Engineer: The target is a DUF4832 domain-containing protein from Elioraea sp. Yellowstone, possibly one domain of it.
Target sequence: MPPPASRDDETERRLAREGARRGAVQVTLRWESTADLDLYVACPSGAMISYANPRACGGELDVDMNVGLRRVRDPIENVTWPEAAAPSGTYRVLVSNLGEADGRTAAVPFLVRIKLGERIEEVRGTARSAEPRQVASFTVP
Starting binder sequence: MSLRERIKRALAENYRAFRSGEEPSPDEDFSPELREALRELFRESDGVPFRAPVFAPDSSELALVEFRVVREGGRRRLFISVNGRERELELRR

In silico complex, binder last:
């Protein structure tokens, strides 16, 4: 049984800091550096939720950090679907690493959290490439 | 909005210019917003390349786009790379 969200939940702290939405289905990306990592979610239809197409298949990317001059060492990105809005099917979660402001790209550890109603799954990985790479998948019944 | 944010967003809006197998023509294929952001990059670059994936809205197929300003022989030159294929890019006023 996954633990409930708490005041010590770092993902929740960052979401609150950014005024991010919550949803019945939710995908977050957090990492620990000023690198510009980006979160992508491929819908069952093939449409991609991203900074370039922030609304697709009923979902929305509302927080996209570390792009320009505002860079922090505790960033988060967030995609949510309201109750009953996510189509049934298999979703893919991808991450890219566009690097630091000075053009350097180091491997960056990250955490993806996937919330499906009351269930929470967390996936850790390392982002190395500007090309988005699949890091997780999930199915909405 | 920072220059990098402007380029990133303008590239997203210009996804058609980067379709597989096609070489973009700035005067015909780039929006005014992308062209202006690239002129600023050309003028202001500290040599750091800009790179981002570009998608069509209904597809997960992508083009990896990179812009690089090189200083050589007292001149500045702007290069674009699309999926690893690099060429010099000339922007008219």
């Amino acid at each position: 049984m996954p633990p409930p969200a708490s005041r010590d939940d770092e993902t929740e702290r960052r979401l609150a800091r950014e005024g991010a939405r919550r949803g019945a289905v939710q995908v977050t990306l957090r990492w620990e550096s000023t690198a510009d990592l980006d979160l992508y979610v491929a819908c069952p239809s093939g449409a991609m939720i991203s900074y370039a197409n922030p609304r697709a298949c009923g979902g929305e990317l509302d927080v996209d950090m570390n792009v320009g001059l505002r860079r922090v060492r505790d960033p988060i990105e967030n995609v949510t679907w309201p109750e009953a809005a996510a189509p049934s099917g298999t979703y893919r979660v991808l991450v890219s690493n566009l690097g630091e402001a000075d053009g350097r790209t180091a491997a960056v550890p990250f955490l993806v959290r996937i919330k499906l109603g009351e269930r929470i799954e967390e996936v850790r990985g390392t982002a190395r490439s500007a090309e988005p790479r699949q890091v997780a998948s999930f199915t909405v019944p | 909005m920072s220059l990098r944010e402007r380029i990133k967003r303008a590239l997203a809006e210009n996804y058609r210019a980067f379709r597989s197998g096609e070489e973009p023509s700035p005067d015909e294929d780039f929006s005014p917003e992308l062209r202006e952001a690239l002129r600023e990059l050309f003028r202001e670059s500290d040599g750091v390349p800009f790179r981002a994936p570009v998608f069509a809205p209904d597809s997960s197929e992508l083009a990896l786009v990179e812009f690089r300003v090189v200083r050589e022989g007292g001149r500045r030159r702007l290069f674009i790379s699309v999926n690893g294929r690099e060429r010099e890019l000339e922007l008219r006023r």
The structures here are modelled, and whether each swap strengthens or weakens binding is likewise a computed prediction that no experiment has checked. The first step is Leu62→Phe. What does Leu62 do beforehand, and how does the swap fare?

Analyst: Leu62 sits in a binder loop, but the starting design can't be placed on the target with any confidence, so its contacts are unknown. The swap is expected to help greatly, and it becomes the working design. Phe62 now lies against the target's Glu131 and Pro132. A larger nonpolar side chain probably covers more of that surface.

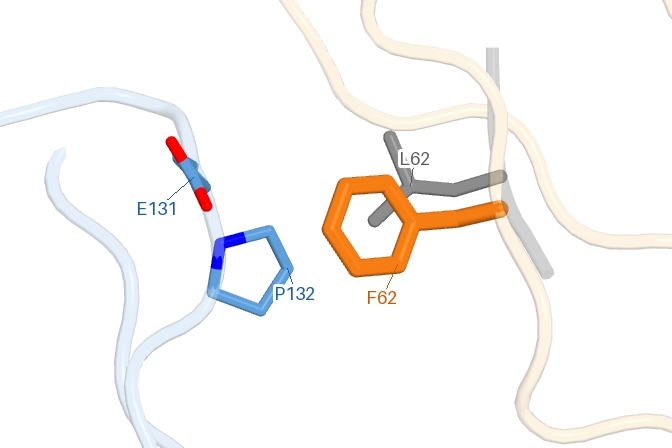
Leu62→Phe in close-up, with the old side chain gray, the new one orange and the target's Glu131 and Pro132 blue. Throughout, dashed lines are the polar contacts of just the one model drawn; a bond that most other predictions lack is treated as absent in the text.

Engineer: Next is Leu41→Phe, in helix 2. What does Leu41 touch?

Analyst: Nothing on the target steadily. Even so, the swap is expected to help, and it is carried forward. Phe41 makes no steady contact either, and the binder's Arg4 loses a hydrogen bond to the backbone of the target's Leu98. The contacts don't explain the gain.

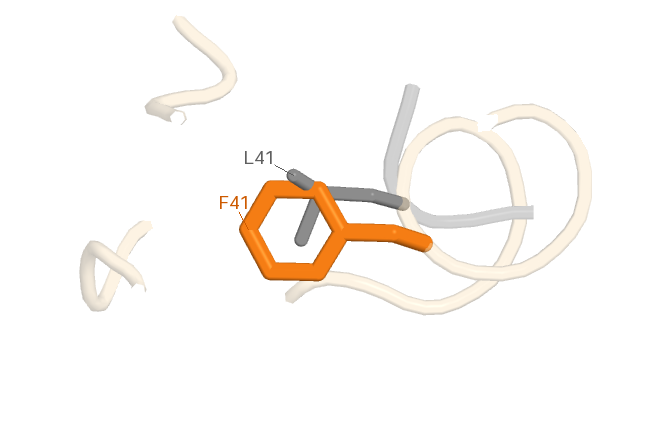
Leu41→Phe in close-up, with no target residue near enough to be drawn.

Engineer: The following step joins two swaps in helix 1, Glu5→Asp/Arg9→Tyr. What are the old residues doing?

Analyst: Glu5 rests against the target's Val67, while Arg9 has no steady partner. Together the swaps are expected to help, and both enter the working design. Asp5 keeps Val67, hydrogen-bonds to the backbone of Gly68 and forms a salt bridge with Arg71, though it also sits near the like-charged Asp36. Tyr9 packs against Tyr51 and Val67 and hydrogen-bonds to Asp64. The new polar and aromatic contacts may both contribute, but the pair can't be separated here.

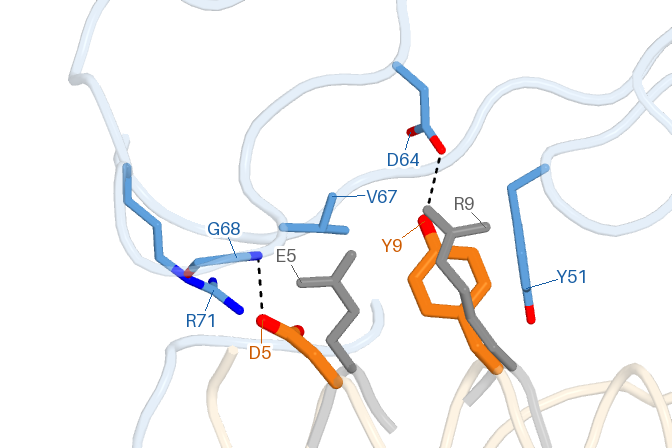
Glu5→Asp/Arg9→Tyr in close-up, with the target's Tyr51, Asp64, Val67, Gly68 and Arg71.

Engineer: Now Leu64→Ser, in strand 2. What would the serine replace?

Analyst: Leu64 packs against the target's Ala130 and Glu131. The swap is expected to make little difference, so the working design keeps Leu64. Ser64 gives up Ala130 but gains a hydrogen bond to Glu131; the polar contact may offset the lost nonpolar one.

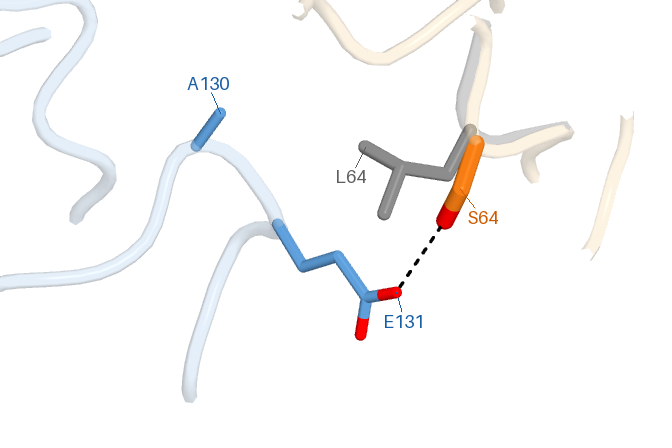
Leu64→Ser in close-up, beside the target's Ala130 and Glu131.

Engineer: Ser60→Val, in a loop. What is Ser60's role?

Analyst: Its backbone pairs with that of the target's Gly46, and the residue also packs on Met48 and hydrogen-bonds to Arg92. With valine, binding is expected to stay about level, and Ser60 remains. Val60 keeps only Met48, since its side chain can't hydrogen-bond. Elsewhere, the binder's Pro53 trades Tyr40 for Ala130, Pro57 gains a backbone hydrogen bond with Met48, and Tyr9 loses Val67. These shifts may roughly balance.

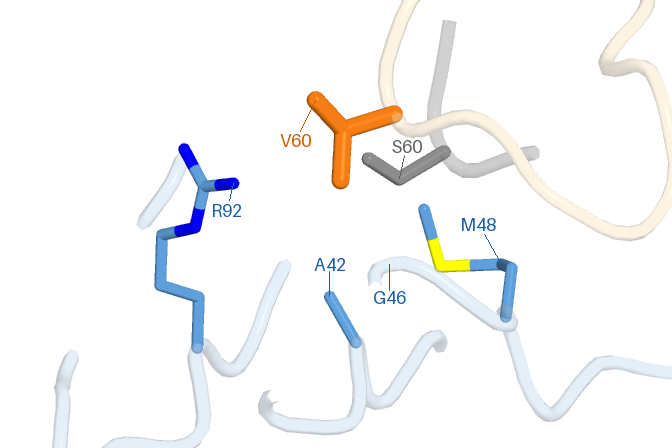
Ser60→Val in close-up, with the target's Ala42, Gly46, Met48 and Arg92.

Engineer: Lys8→Arg, in helix 1, keeps the positive charge. What does Lys8 hold?

Analyst: It forms salt bridges with the target's Asp36 and Asp38 and packs on Tyr51 and Leu98. The arginine is expected to hurt, so Lys8 stays. Arg8 keeps every one of those contacts. The losses are nearby: Asp5's salt bridge with Arg71, Tyr9's packing on Val67 and Pro53's on Tyr40. Arginine's bulkier head may disturb its surroundings, though the contacts don't prove it.

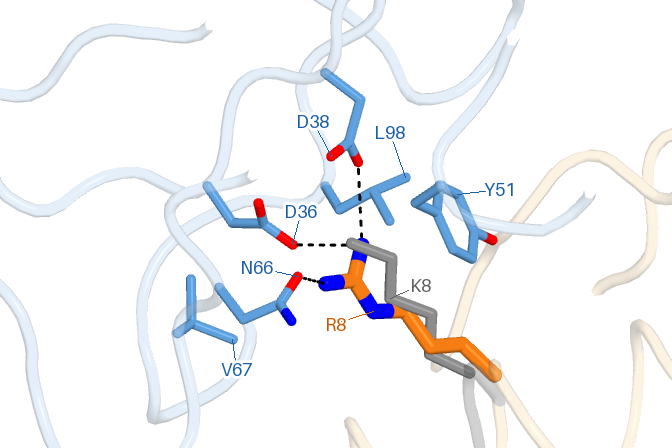
Lys8→Arg in close-up, with the target's Asp36, Asp38, Tyr51, Asn66, Val67 and Leu98.

Engineer: At the chain's first residue, Met1→Gly. Does Met1 matter to the interface?

Analyst: It only grazes the target's Gly68 and Leu69. Removing its side chain is expected to change almost nothing, and the working design stands. Gly1 still grazes Gly68, while Tyr9 loses its packing on Val67. So little contact was at stake that a flat result is unsurprising.

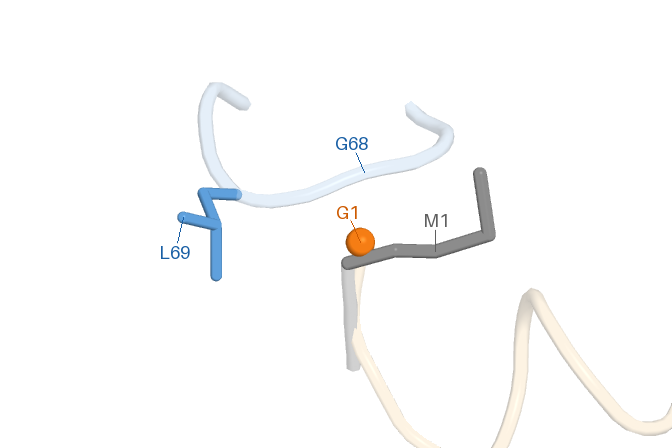
Met1→Gly in close-up, with the target's Gly68 and Leu69.

Engineer: Another pair in helix 1: Lys8→Glu/Tyr9→Ala. What do these two residues contribute?

Analyst: Lys8 has its salt bridges to the target's Asp36 and Asp38 and its packing on Tyr51 and Leu98; Tyr9 packs on Tyr51 and Val67 and hydrogen-bonds to Asp64. The double swap is expected to hurt badly and is dropped. The model no longer places the binder confidently, so there are no new contacts to read. Reversing the charge beside two aspartates is a likely cause, but this step can't divide the blame.

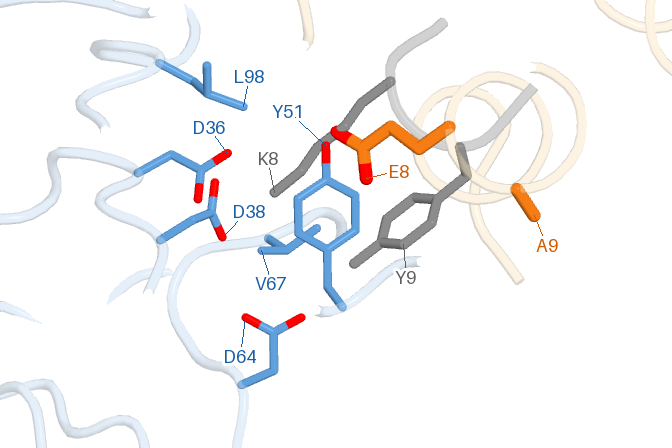
Lys8→Glu/Tyr9→Ala in close-up, with the target's Asp36, Asp38, Tyr51, Asp64, Val67 and Leu98.

Engineer: Tyr9→Phe/Asp58→Glu comes next. What does Asp58 add to the picture?

Analyst: Asp58, in a loop, makes only slight contact with the target's Gly46 and Ala47; Tyr9 has the contacts just described. No real change in binding is expected, and neither swap is kept. Phe9 still packs on Tyr51 and Val67 but loses the hydrogen bond to Asp64, and Glu58 touches what Asp58 did. The retained aromatic packing may matter more than that hydrogen bond, with the caveat that two swaps moved together.

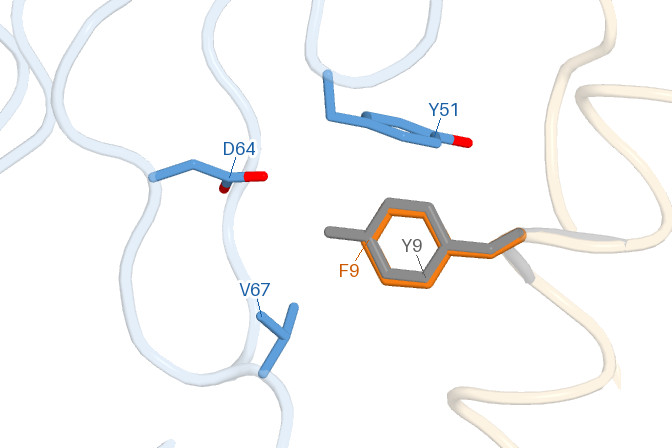
Tyr9→Phe in close-up, with the target's Tyr51, Asp64 and Val67.

Engineer: Back to the loop at 62, with Phe62→Met. What is there to lose?

Analyst: Phe62's packing on the target's Glu131 and Pro132. Methionine is expected to perform about equally, so Phe62 stays. Met62 packs on the same two residues, which suggests that a large nonpolar side chain is enough here, aromatic or not.

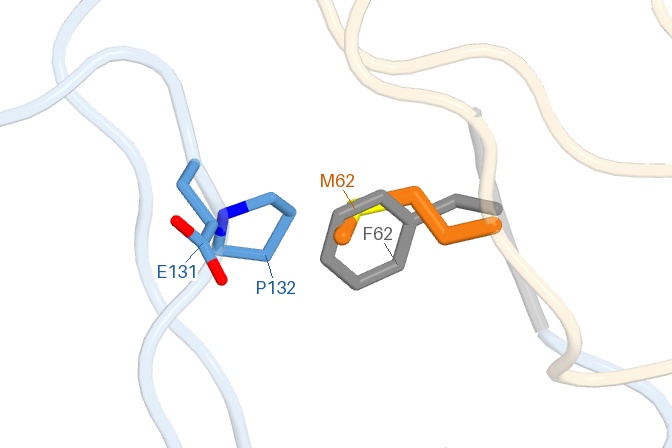
Phe62→Met in close-up, with the target's Glu131 and Pro132.

Engineer: Lys8→Gln takes the charge away but keeps a polar side chain. How does it compare with the lysine?

Analyst: Lys8 bridges the target's Asp36 and Asp38 and lies on Tyr51 and Leu98. Glutamine is expected to hurt severely, and Lys8 is retained. The confident placement disappears, so no new contacts can be described. An uncharged side chain can't form those salt bridges, which probably matters.

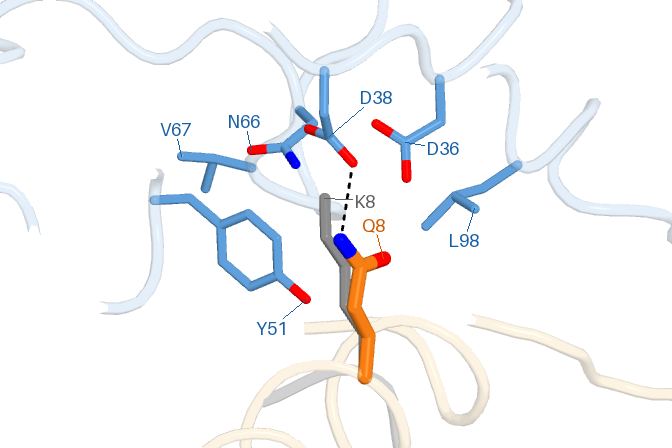
Lys8→Gln in close-up, with the target's Asp36, Asp38, Tyr51, Asn66, Val67 and Leu98.

Engineer: And Lys8→Glu alone, with Tyr9 left in place?

Analyst: The same lysine contacts are at stake: Asp36, Asp38, Tyr51 and Leu98 on the target. This too is expected to hurt a great deal, and the working design is unchanged. Glu8 still packs on Tyr51 and Leu98 and even hydrogen-bonds to Tyr51, but it now sits near two residues of its own charge. Repulsion there is the likely reason. Pro53 also loses Tyr40.

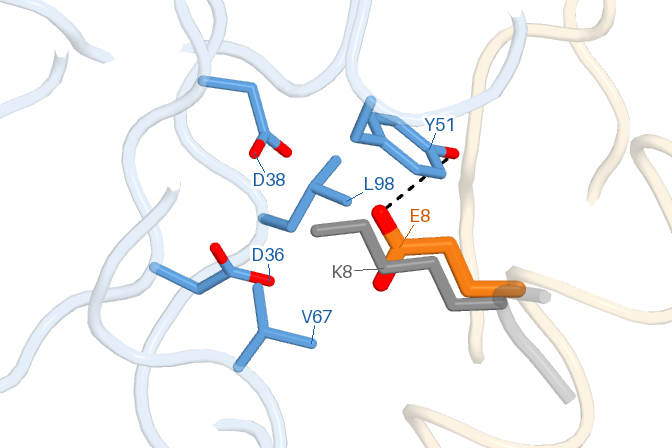
Lys8→Glu in close-up, with the target's Asp36, Asp38, Tyr51, Val67 and Leu98.

Engineer: Phe55→Lys, in a loop. What surrounds Phe55?

Analyst: It packs on the target's Tyr40, Met48 and Pro132. Lysine is expected to hurt, and Phe55 stays. Lys55 only brushes Met48. Phe62 picks up Tyr40 and Met48, but Arg4 loses Gly103, Pro53 loses Tyr40, and Pro57 loses its backbone hydrogen bond to Asn53. A charged chain without a ring is probably a poor match for this largely nonpolar patch.

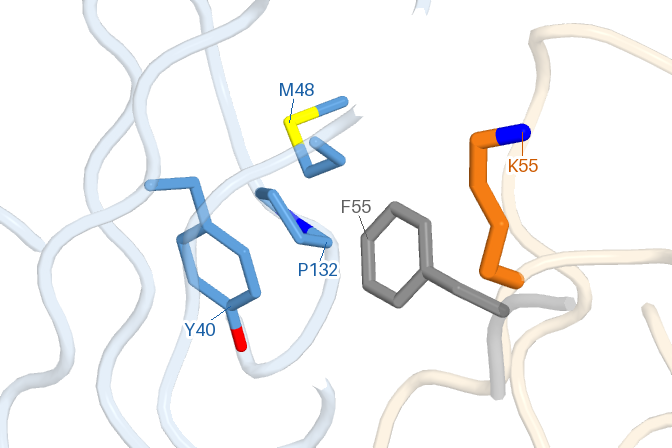
Phe55→Lys in close-up, with the target's Tyr40, Met48 and Pro132.

Engineer: Ser60→Glu puts a negative charge near the target's Arg92. What happens?

Analyst: Ser60 starts with its backbone pairing to Gly46, packing on Met48 and a hydrogen bond to Arg92. The swap is expected to leave binding much the same and isn't adopted. Glu60 keeps the Gly46 pairing and Met48, adds Ala42, and forms a salt bridge with Arg92, while Pro53 loses Tyr40. The added charge pairing seems to bring no net benefit.

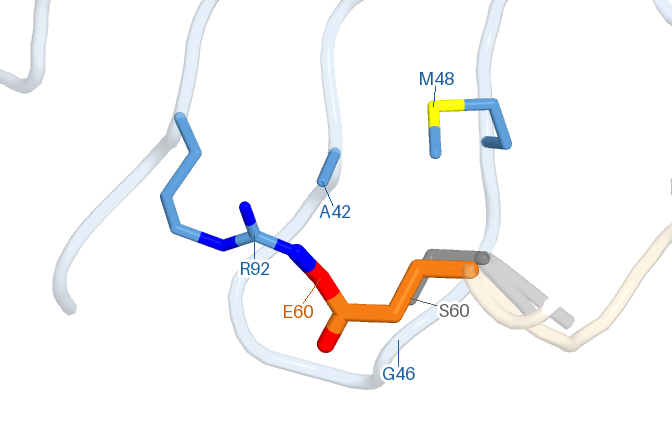
Ser60→Glu in close-up, with the target's Ala42, Gly46, Met48 and Arg92.

Engineer: Ala12→Arg/Pro57→Ile covers helix 1 and a loop. What are the original contacts?

Analyst: Ala12 lightly touches the target's Tyr51 and Ala52, and Pro57's backbone hydrogen-bonds to Asn53. Together the swaps are expected to hurt, so both are left out. Arg12 packs on Ala52, but Ile57 has no steady contact. The lost backbone hydrogen bond may contribute, though neither swap is tested alone.

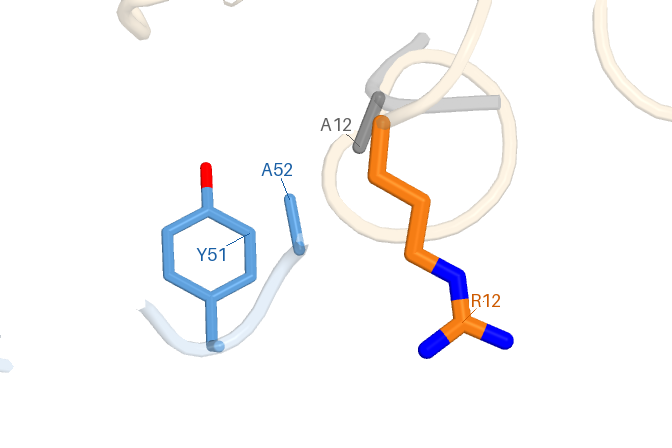
Ala12→Arg in close-up, with the target's Tyr51 and Ala52.

Engineer: Pro53→Met, in strand 1, exchanges one nonpolar residue for another. What does Pro53 touch?

Analyst: The target's Tyr40 and Pro132. Methionine is expected to hurt greatly, and Pro53 stays. No confident placement survives, so the contacts can't show why. Losing proline's rigidity is one possibility, since the nonpolar character is preserved.

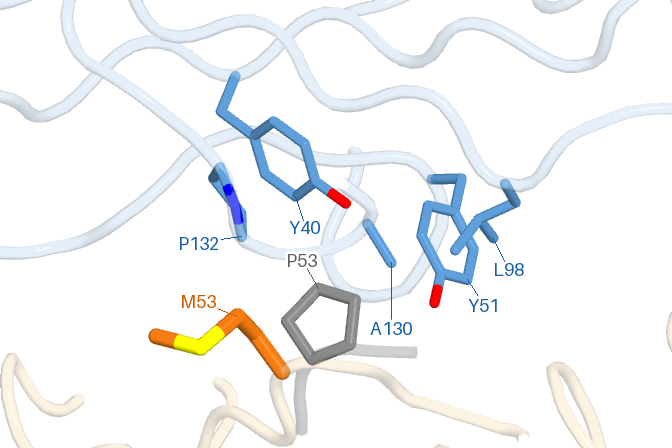
Pro53→Met in close-up, with the target's Tyr40, Tyr51, Leu98, Ala130 and Pro132.

Engineer: Asp5→Ala/Ser60→Tyr is next. What does each residue bring?

Analyst: Asp5 packs on Val67, hydrogen-bonds to Gly68's backbone and bridges Arg71, despite lying near Asp36. Ser60 has its contacts with Gly46, Met48 and Arg92. The pair is expected to be roughly neutral and isn't carried forward. Ala5 keeps only Val67, while Tyr60 packs on Ala42 and Arg92. Ser2 gains Leu69, and Ser59 gains a backbone pairing with Gly46. New packing may cover for the lost polar contacts, but the two swaps can't be untangled.

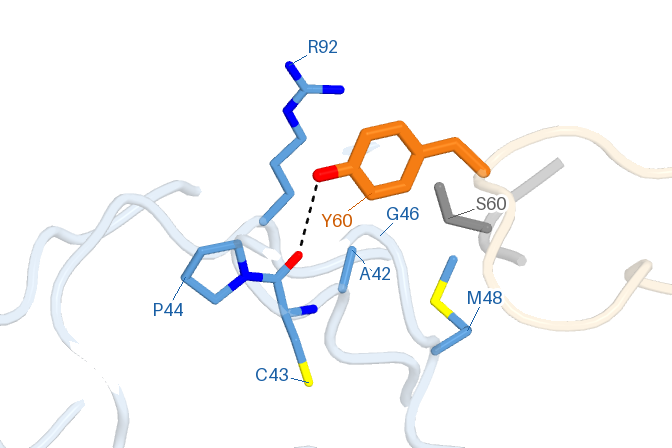
Asp5→Ala/Ser60→Tyr in close-up, with the target's Ala42, Cys43, Pro44, Gly46, Met48 and Arg92.

Engineer: Leu64→Lys places a positive charge by the target's Glu131. How does that go?

Analyst: Leu64 packs on Ala130 and Glu131. The lysine is expected to be neither better nor worse to any clear degree, so Leu64 remains. Lys64 loses Ala130 but stays on Glu131 and forms a salt bridge with it. As with serine, a polar gain may offset a nonpolar loss.

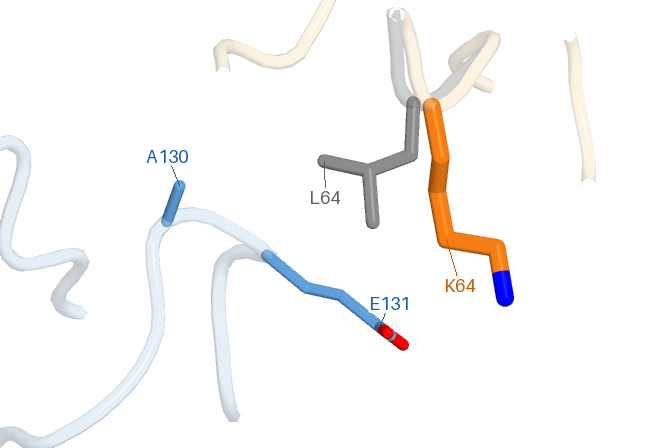
Leu64→Lys in close-up, with the target's Ala130 and Glu131.

Engineer: Phe55→His returns to the loop at 55. What changes?

Analyst: Phe55 packs on the target's Tyr40, Met48 and Pro132. Histidine is expected to help, and it joins the working design. His55 keeps Met48 and hydrogen-bonds to Ser50. Nearby, Asp46 forms a salt bridge with Arg104, Val48 packs on Arg104, and Pro57 gains a backbone pairing with Met48; Pro53 loses Tyr40 and Phe62 loses Glu131. A ring that can also hydrogen-bond may suit this mixed spot better than a purely nonpolar one.

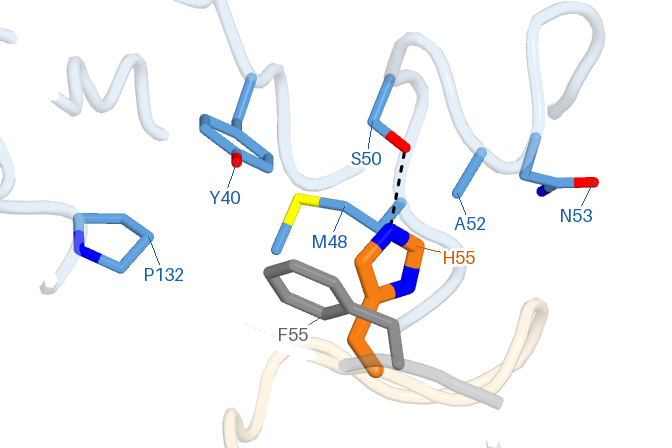
Phe55→His in close-up, with the target's Tyr40, Met48, Ser50, Ala52, Asn53 and Pro132.

Engineer: Where does that leave the best design overall?

Analyst: It is this last working design, which carries Asp5, Tyr9, Phe41, His55 and Phe62. It is expected to bind far better than the start, and its placement is now confident.
Final binder sequence: MSLRDRIKYALAENYRAFRSGEEPSPDEDFSPELREALREFFRESDGVPFRAPVHAPDSSEFALVEFRVVREGGRRRLFISVNGRERELELRR

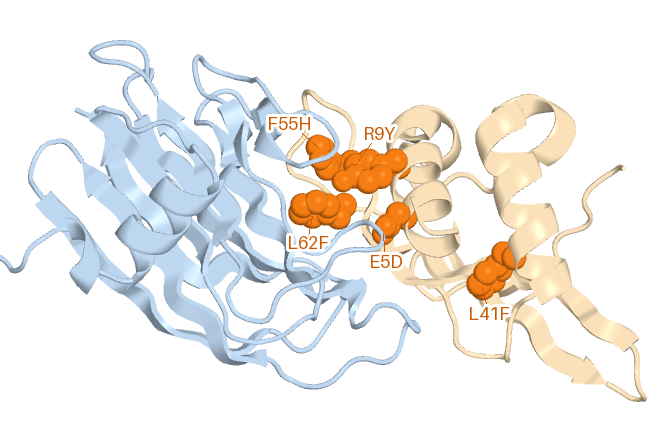
The whole final complex, with the target pale blue, the binder pale orange and the side chains that differ from the start shown as orange spheres.

Engineer: What does this target want from a binder?

Analyst: Above all, the predictions favor lysine at position 8, facing Asp36 and Asp38. Arginine is expected to be worse there, and glutamine and glutamate much worse, so avoid losing the positive charge and especially avoid reversing it. Position 53 favors proline over methionine, by a wide margin.

At 62, a large nonpolar side chain suits the surface around Pro132, and phenylalanine and methionine look equivalent. At 55, histidine is favored over phenylalanine, and phenylalanine over lysine: keep a ring, preferably one that can hydrogen-bond near Ser50.

Aspartate at 5 and tyrosine at 9 help as a pair. Later swaps there change little, but each came with another swap, so their separate worth is unsettled. The same doubt covers Ala12 and Pro57, which are best left alone together.

Positions 60 and 64 look tolerant. Extra charge pairing with Arg92 or Glu131 brings no expected gain, so new contacts alone are a weak guide. Phe41 makes the same point from the other side: it is expected to help without steadily touching the target at all.